Biochemist: The target is ATP synthase subunit delta from Bacteroidota: MNYPRVATRYSKALLDLAVEQNDLDRISSDVAALKEAIKGSEELKSLLKSPVVKADKKQAVLNEIFSGSFSPLFDRFIALLTKNGRENVLAGICEKFEKDVLEYKGILEAEVTTAVALTEADRAKLVETLKKQLSKEIILSEKIDLSAIGGMKLLVGGFQLDNTISGKLKALRSQLVDKSYEAKN

The starting design is a 71-residue minibinder: DEDDEDEEEKEEKLNEMIMMLFKMLVEFYDVEEEAEEEDDDESEEELMKALMIMKPEIKKVFRELRKIRSQ

Folding the sequences together gives this model.
Amino acid sequence: MNYPRVATRYSKALLDLAVEQNDLDRISSDVAALKEAIKGSEELKSLLKSPVVKADKKQAVLNEIFSGSFSPLFDRFIALLTKNGRENVLAGICEKFEKDVLEYKGILEAEVTTAVALTEADRAKLVETLKKQLSKEIILSEKIDLSAIGGMKLLVGGFQLDNTISGKLKALRSQLVDKSYEAKN
Amino acid sequence: DEDDEDEEEKEEKLNEMIMMLFKMLVEFYDVEEEAEEEDDDESEEELMKALMIMKPEIKKVFRELRKIRSQ
């Protein structure tokens, strides 16, 4: 997923304050609710991206939809975004924030695709192997795809892994580092 | 009555500090991102110096926020 740089800045600011205020669960809930509302409404997407609708009108519509159910911290965050003319990237901020929360918690999402469902024992072994190799907590989801000939496809944090996890992880990480992290590395 | 007025004043101050922190944090991450992208060593050093000044100021406002909440 490619996020605008502005979404990254606002997501990091929201995370820092949510953590400092011990409000992370409530903010995460608000973010999820807003993300789903934007995803489910082309009218809301259009409104947020519109250059002709005034920022206070956009904020009023959001308040109407959620009936003031957002936490005070999240309400202030939205007010800052609209004041700065950044409400058009609100969906991207919500998506980036959810990923930043997982990173903050030391959690990686993994998806395994197989032709036949894993046994509970195989699932537990896979999770334990990933935890050891990546030094992270793992949330594993399963996908059944009968066309998965020859066994297992594994996707962790956007990286594809298989029985030669270290080799393919190294190659894919090298590709991403060369493109995404040039200045830091 | 007096307790109600103190609580309203406290909440207004907390809200102002929260808005200030959001603005400071967004600016901090903007400068941090620019420093990561800067190829010129002198320009990168100036941006890193700005970050070194901004970080303690952000922490100071966080400490004031915690102090007011504990009152």

Where do they meet?

Structural biologist: On a helical surface of the target. The binder's first helix covers a hydrophobic patch that includes target Ala13, Leu17, Phe77 and Leu80, bordered by charged Arg5, Arg9, Asp16 and Arg76. Its second helix reaches target Glu20 and Gln21. All structures and outcomes here are computed, not measured, with each effect judged by comparing predicted interfaces.

Biochemist: What do the binder mutations Y29I and E37L do together?

Structural biologist: The modelled interaction gets far weaker. In the parent sequence, our best so far, Tyr29 lies against target Arg9, Lys12 and Ala13 and hydrogen-bonds to Asp16, while binder Glu37 pairs with target Arg5. Aliphatic replacements cannot make those polar bonds, but the mutant has no reliable placement, so that explanation is an inference.

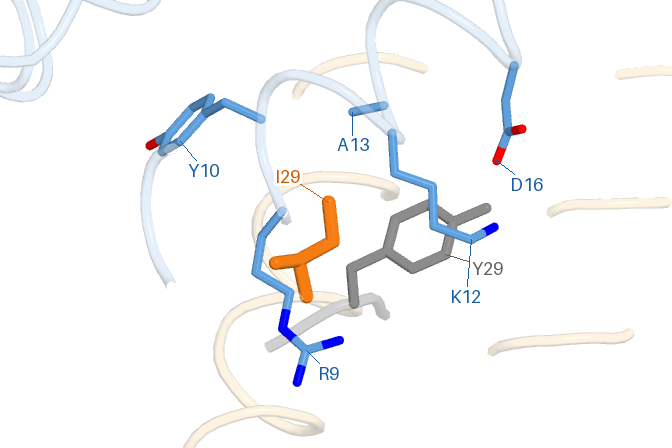
Y29I near target Arg9, Lys12, Ala13 and Asp16, with the old side chain gray, the new one orange and target residues blue. In every panel, a dashed line is a polar contact in that particular model; only those that persist from model to model count as bonds in the text.

Biochemist: And D30S with E36P?

Structural biologist: Far inferior by the score. Binder Ser30 still touches target Arg9 but loses the salt bridge, and binder Asn15 loses its hydrogen bond to target Arg76. Position 36 makes no lasting contact, though proline could disturb the first helix.

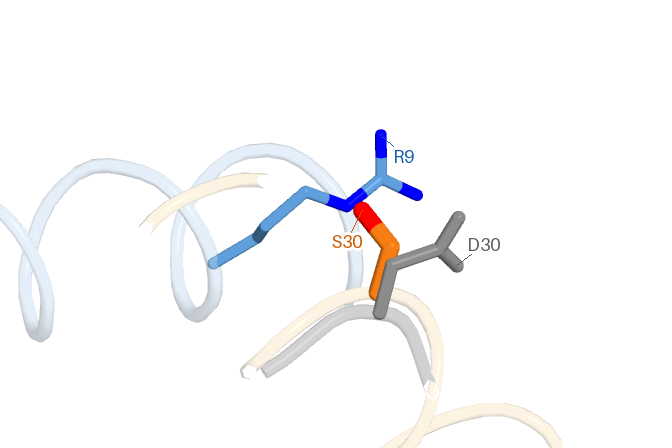
D30S beside target Arg9.

Biochemist: What about L21D with E32D?

Structural biologist: This gives a much weaker modelled interaction, with no trustworthy binding geometry. Binder Leu21 normally rests on target Leu17, whereas binder Glu32 only grazes target Lys12. A charge facing leucine is plausibly costly, though neither mutation is isolated.

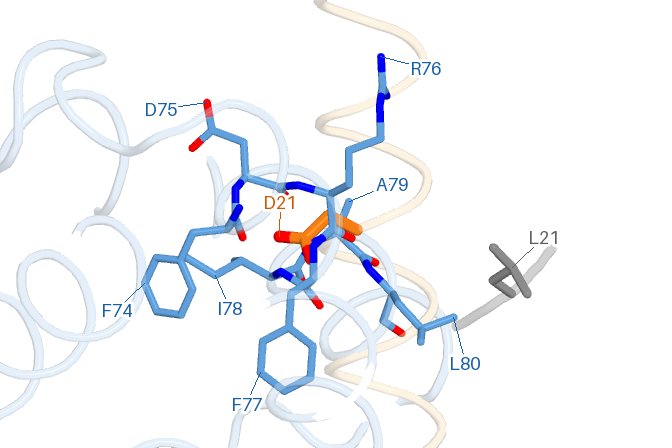
L21D, with the mutant overlaid on the parent's pose and target residues including Arg76, Phe77 and Leu80.

Biochemist: How does F22N with E33D fare?

Structural biologist: By the score it is far inferior, and its position on the target is uncertain. Binder Phe22 sits among target Ala13, Leu14, Leu17, Leu73, Arg76, Phe77 and Leu80, a pocket that small, polar asparagine probably fills poorly. Shortening binder Glu33 might also strain its salt bridges to target Arg5 and Arg9.

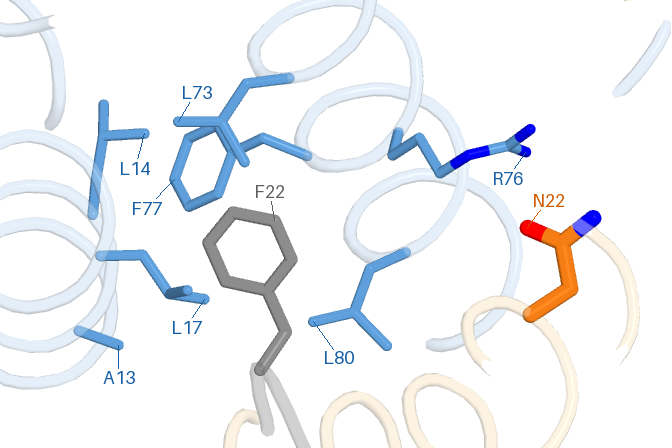
F22N, overlaid on the parent's pose, among target Leu14, Leu17, Leu73, Phe77 and Leu80.

Biochemist: And Y29E alone?

Structural biologist: The modelled interaction becomes much weaker, and no dependable complex emerges. Glutamate removes the ring and would put a negative charge near target Asp16. Both replacements of binder Tyr29 fit a need for broad packing plus a hydrogen-bond donor.

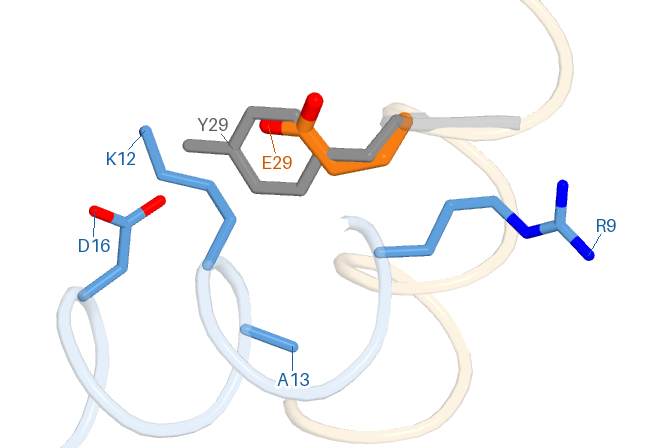
Y29E near target Arg9, Lys12, Ala13 and Asp16.

Biochemist: What happens with N15L and D30N?

Structural biologist: That mutant is far inferior by the score. Binder Leu15 touches target Arg76 without the former hydrogen bond, and binder Asn30 trades the salt bridge to target Arg9 for a hydrogen bond. Both mutants lacking Asp30 suggest its charge matters, but each carries a second mutation and also loses the Asn15 bond.

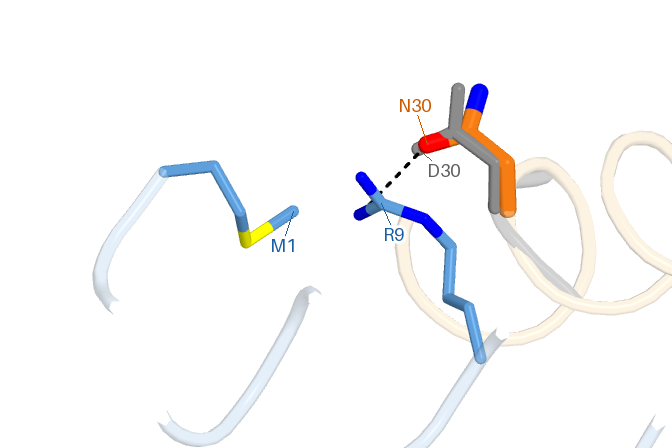
D30N with target Met1 and Arg9.

Biochemist: What does I18A do?

Structural biologist: It leaves the modelled interaction far weaker. Binder Ile18 leans on target Arg76, and alanine is probably too short to supply that packing, although the mutant cannot be placed with confidence.

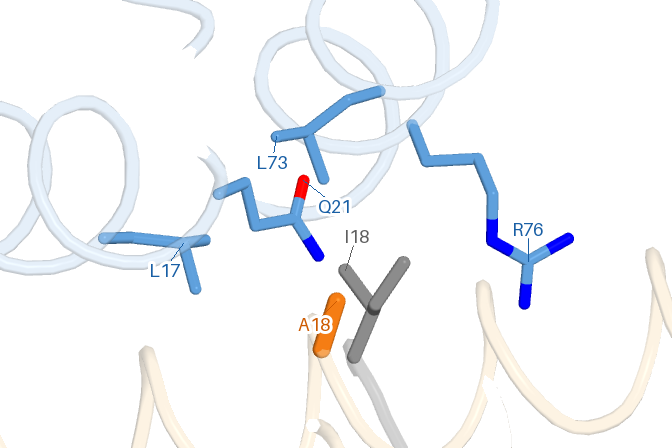
I18A near target Leu17, Gln21, Leu73 and Arg76.

Biochemist: And M19D with V26I?

Structural biologist: The modelled interaction gets stronger. Binder Met19 lies against target Arg76 and Leu80, whereas aspartate forms a salt bridge with Arg76, which loses its hydrogen bond to binder Asn15. Binder Ile26 keeps valine's contact with target Tyr10 and adds bulk. Either charge pairing or a snugger fit could be responsible, and both mutations enter the parent sequence.

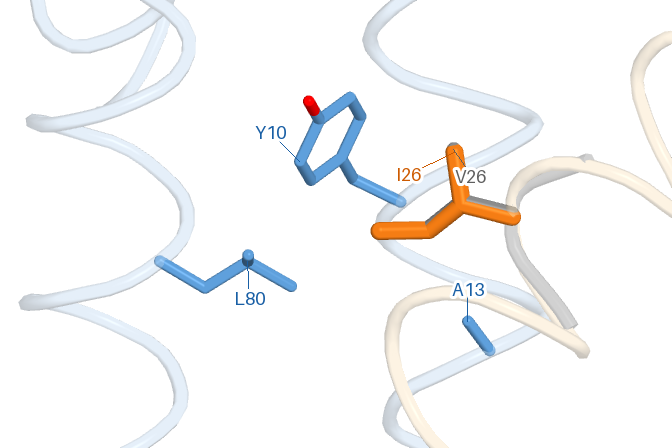
V26I near target Tyr10, Ala13 and Leu80.

Biochemist: How about L25Y?

Structural biologist: It is inferior by the score. Binder Tyr25 meets target Ala13, Asp16 and Leu17 just as leucine does, so the contacts don't explain the drop. The ring may simply fit less comfortably.

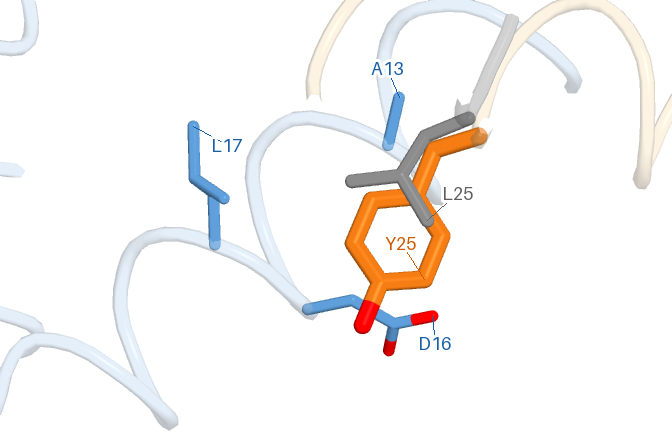
L25Y against target Ala13, Asp16 and Leu17.

Biochemist: What about R69Q, on the second helix?

Structural biologist: That one is superior by the score. Glutamine keeps the hydrogen bond to target Gln21, which now also touches binder Ile18. Perhaps a shorter, neutral partner lets Gln21 settle between the binder's helices. R69Q joins the parent sequence.

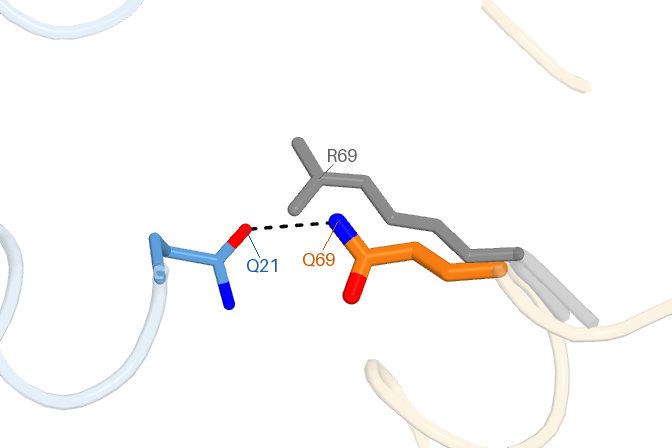
R69Q beside target Gln21.

Biochemist: And E34D?

Structural biologist: The modelled interaction is essentially unchanged. Binder Asp34 gains a salt bridge to target Arg5, which glutamate only brushes, but binder Glu33 loses its packing against target Arg9. These may cancel, and the mutation is not kept.

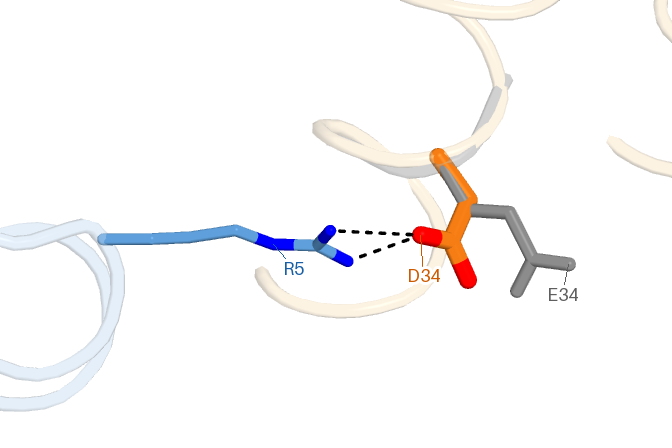
E34D beside target Arg5.

Biochemist: What comes of K23Q with E33L?

Structural biologist: They are about level with the parent sequence by the score. Binder position 23 exchanges contact with target Leu80 for a hydrogen bond to Asn84. Binder Leu33 gives up two salt bridges but lies against target Arg5 and Thr8, while binder Ile18 leaves target Arg76. New contacts may offset the losses; neither mutation carries forward.

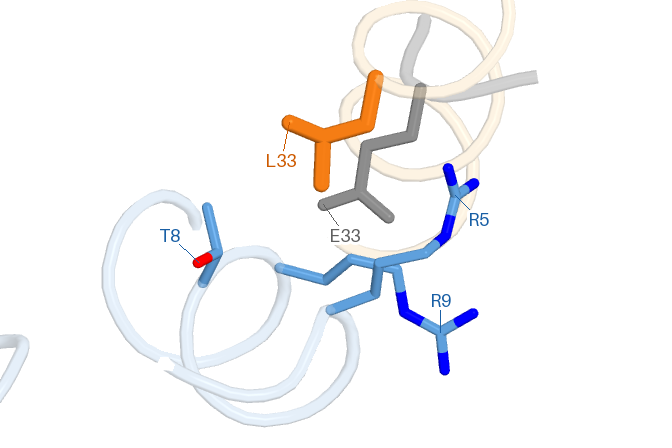
E33L near target Arg5, Thr8 and Arg9.

Biochemist: And F22Y with K23Q?

Structural biologist: The modelled interaction holds steady, so the parent sequence stays. Binder Tyr22 occupies the pocket and hydrogen-bonds to the backbone of target Leu73, while binder Gln23 scarcely reaches target Leu80. Binder Ile18, Leu25 and Tyr29 lose contact with target Gln21, Leu17 and Ala13, respectively, possibly balancing the new bond.

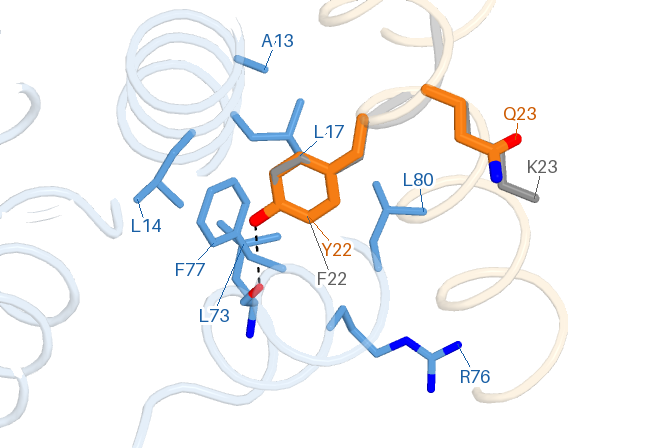
F22Y and K23Q with target Leu17, Leu73, Arg76, Phe77 and Leu80.

Biochemist: What does S70A do?

Structural biologist: Nothing appreciable by the score, and it is not kept. Neither side chain at this second-helix position makes persistent contact with the target.

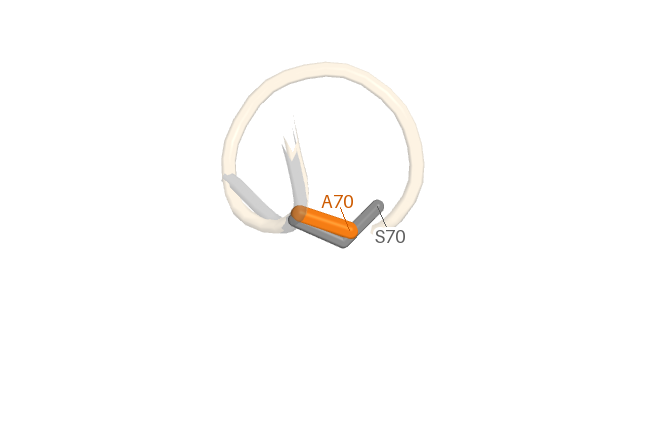
S70A, with no target residue close enough to draw.

Biochemist: How does F22Y with L65F fare?

Structural biologist: The modelled interaction gets weaker. Binder Tyr22 again bonds to the backbone of target Leu73. Binder Phe65 presses on target Gln21, which leucine only skims, and binder Ile18 loses its contact there. Crowding is possible, but the contacts don't settle the cause.

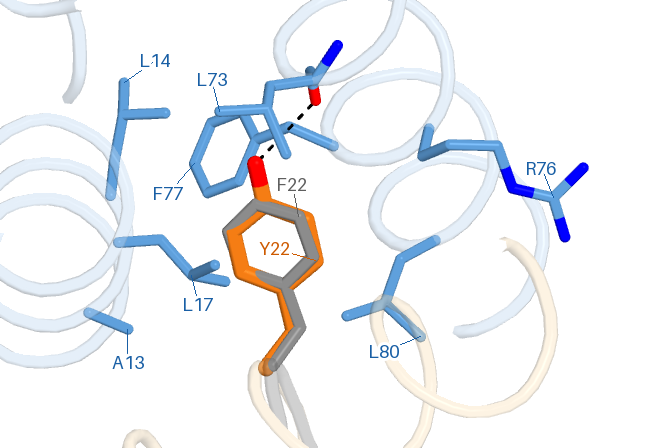
F22Y among target Leu17, Leu73, Phe77 and Leu80.

Biochemist: And F22Y by itself?

Structural biologist: It roughly ties with the parent sequence by the score and is not adopted. Tyrosine gains the target Leu73 backbone bond and contact with Arg76 but leaves Ala13, and binder Ile18 again parts from target Gln21. This points to L65F as the liability in the previous pair, at least alongside tyrosine.

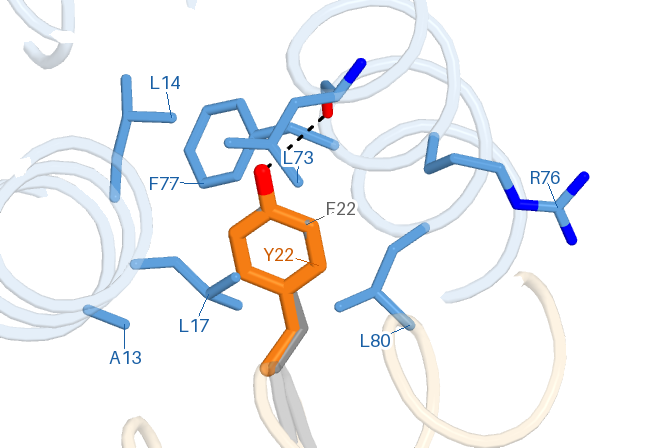
F22Y with target Ala13, Leu73, Arg76 and Phe77.

Biochemist: What about F22Y with E33Q?

Structural biologist: The modelled interaction stays about the same. Binder Tyr22 makes its backbone bond, and binder Ile18 loses target Gln21. Binder Gln33 replaces the salt bridges with hydrogen bonds to target Arg9 and the Arg5 backbone, suggesting that charge is dispensable here.

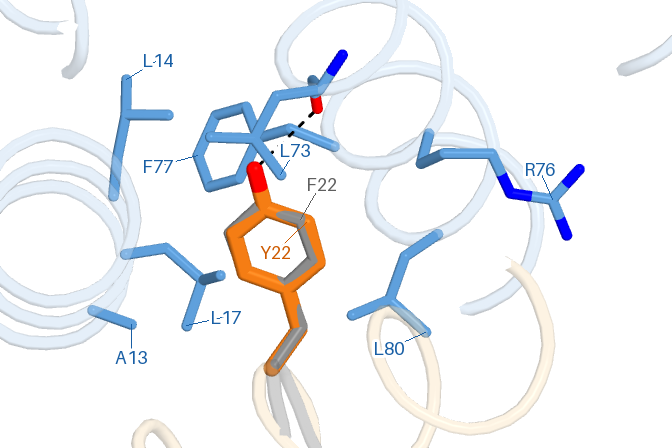
F22Y among target Leu14, Leu17, Leu73 and Leu80.

Biochemist: Which design is best overall?

Structural biologist: The one carrying M19D, V26I and R69Q, which has a confidently predicted interface and is superior to the start by the score: DEDDEDEEEKEEKLNEMIDMLFKMLIEFYDVEEEAEEEDDDESEEELMKALMIMKPEIKKVFRELRKIQSQ

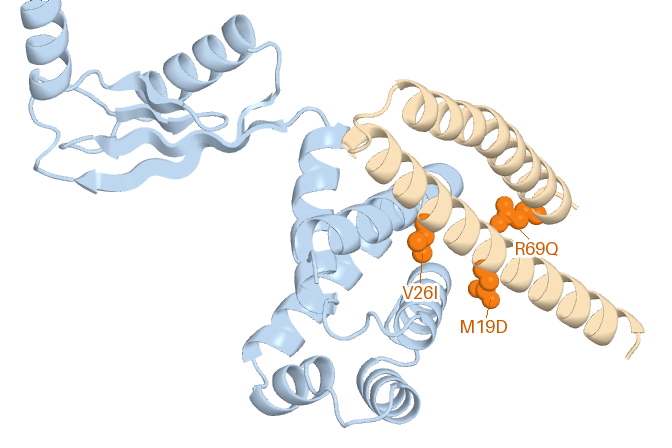
The final complex, with the target pale blue, the binder pale orange and side chains that differ from the start as orange spheres.

Biochemist: So what does this target want from a binder?

Structural biologist: The predictions favor a hydrophobic helical face built from binder Ile18, Leu21, Leu25 and Ile26, with phenylalanine or tyrosine filling the pocket at 22 and Tyr29 bonding to target Asp16. Around it, they favor binder aspartates at 19 and 30 facing target Arg76 and Arg9, and glutamine at 69 facing target Gln21. The evidence for 19, 21, 26 and 30 comes only from paired mutations, as does the tolerance for neutral side chains at 33.

They argue against shrinking binder Ile18, replacing Tyr29 with an acid or enlarging Leu25 to tyrosine. Less certainly, they disfavor a small polar residue at 22, a charge at 21, a neutral residue at 30, phenylalanine at 65 and proline within the first helix.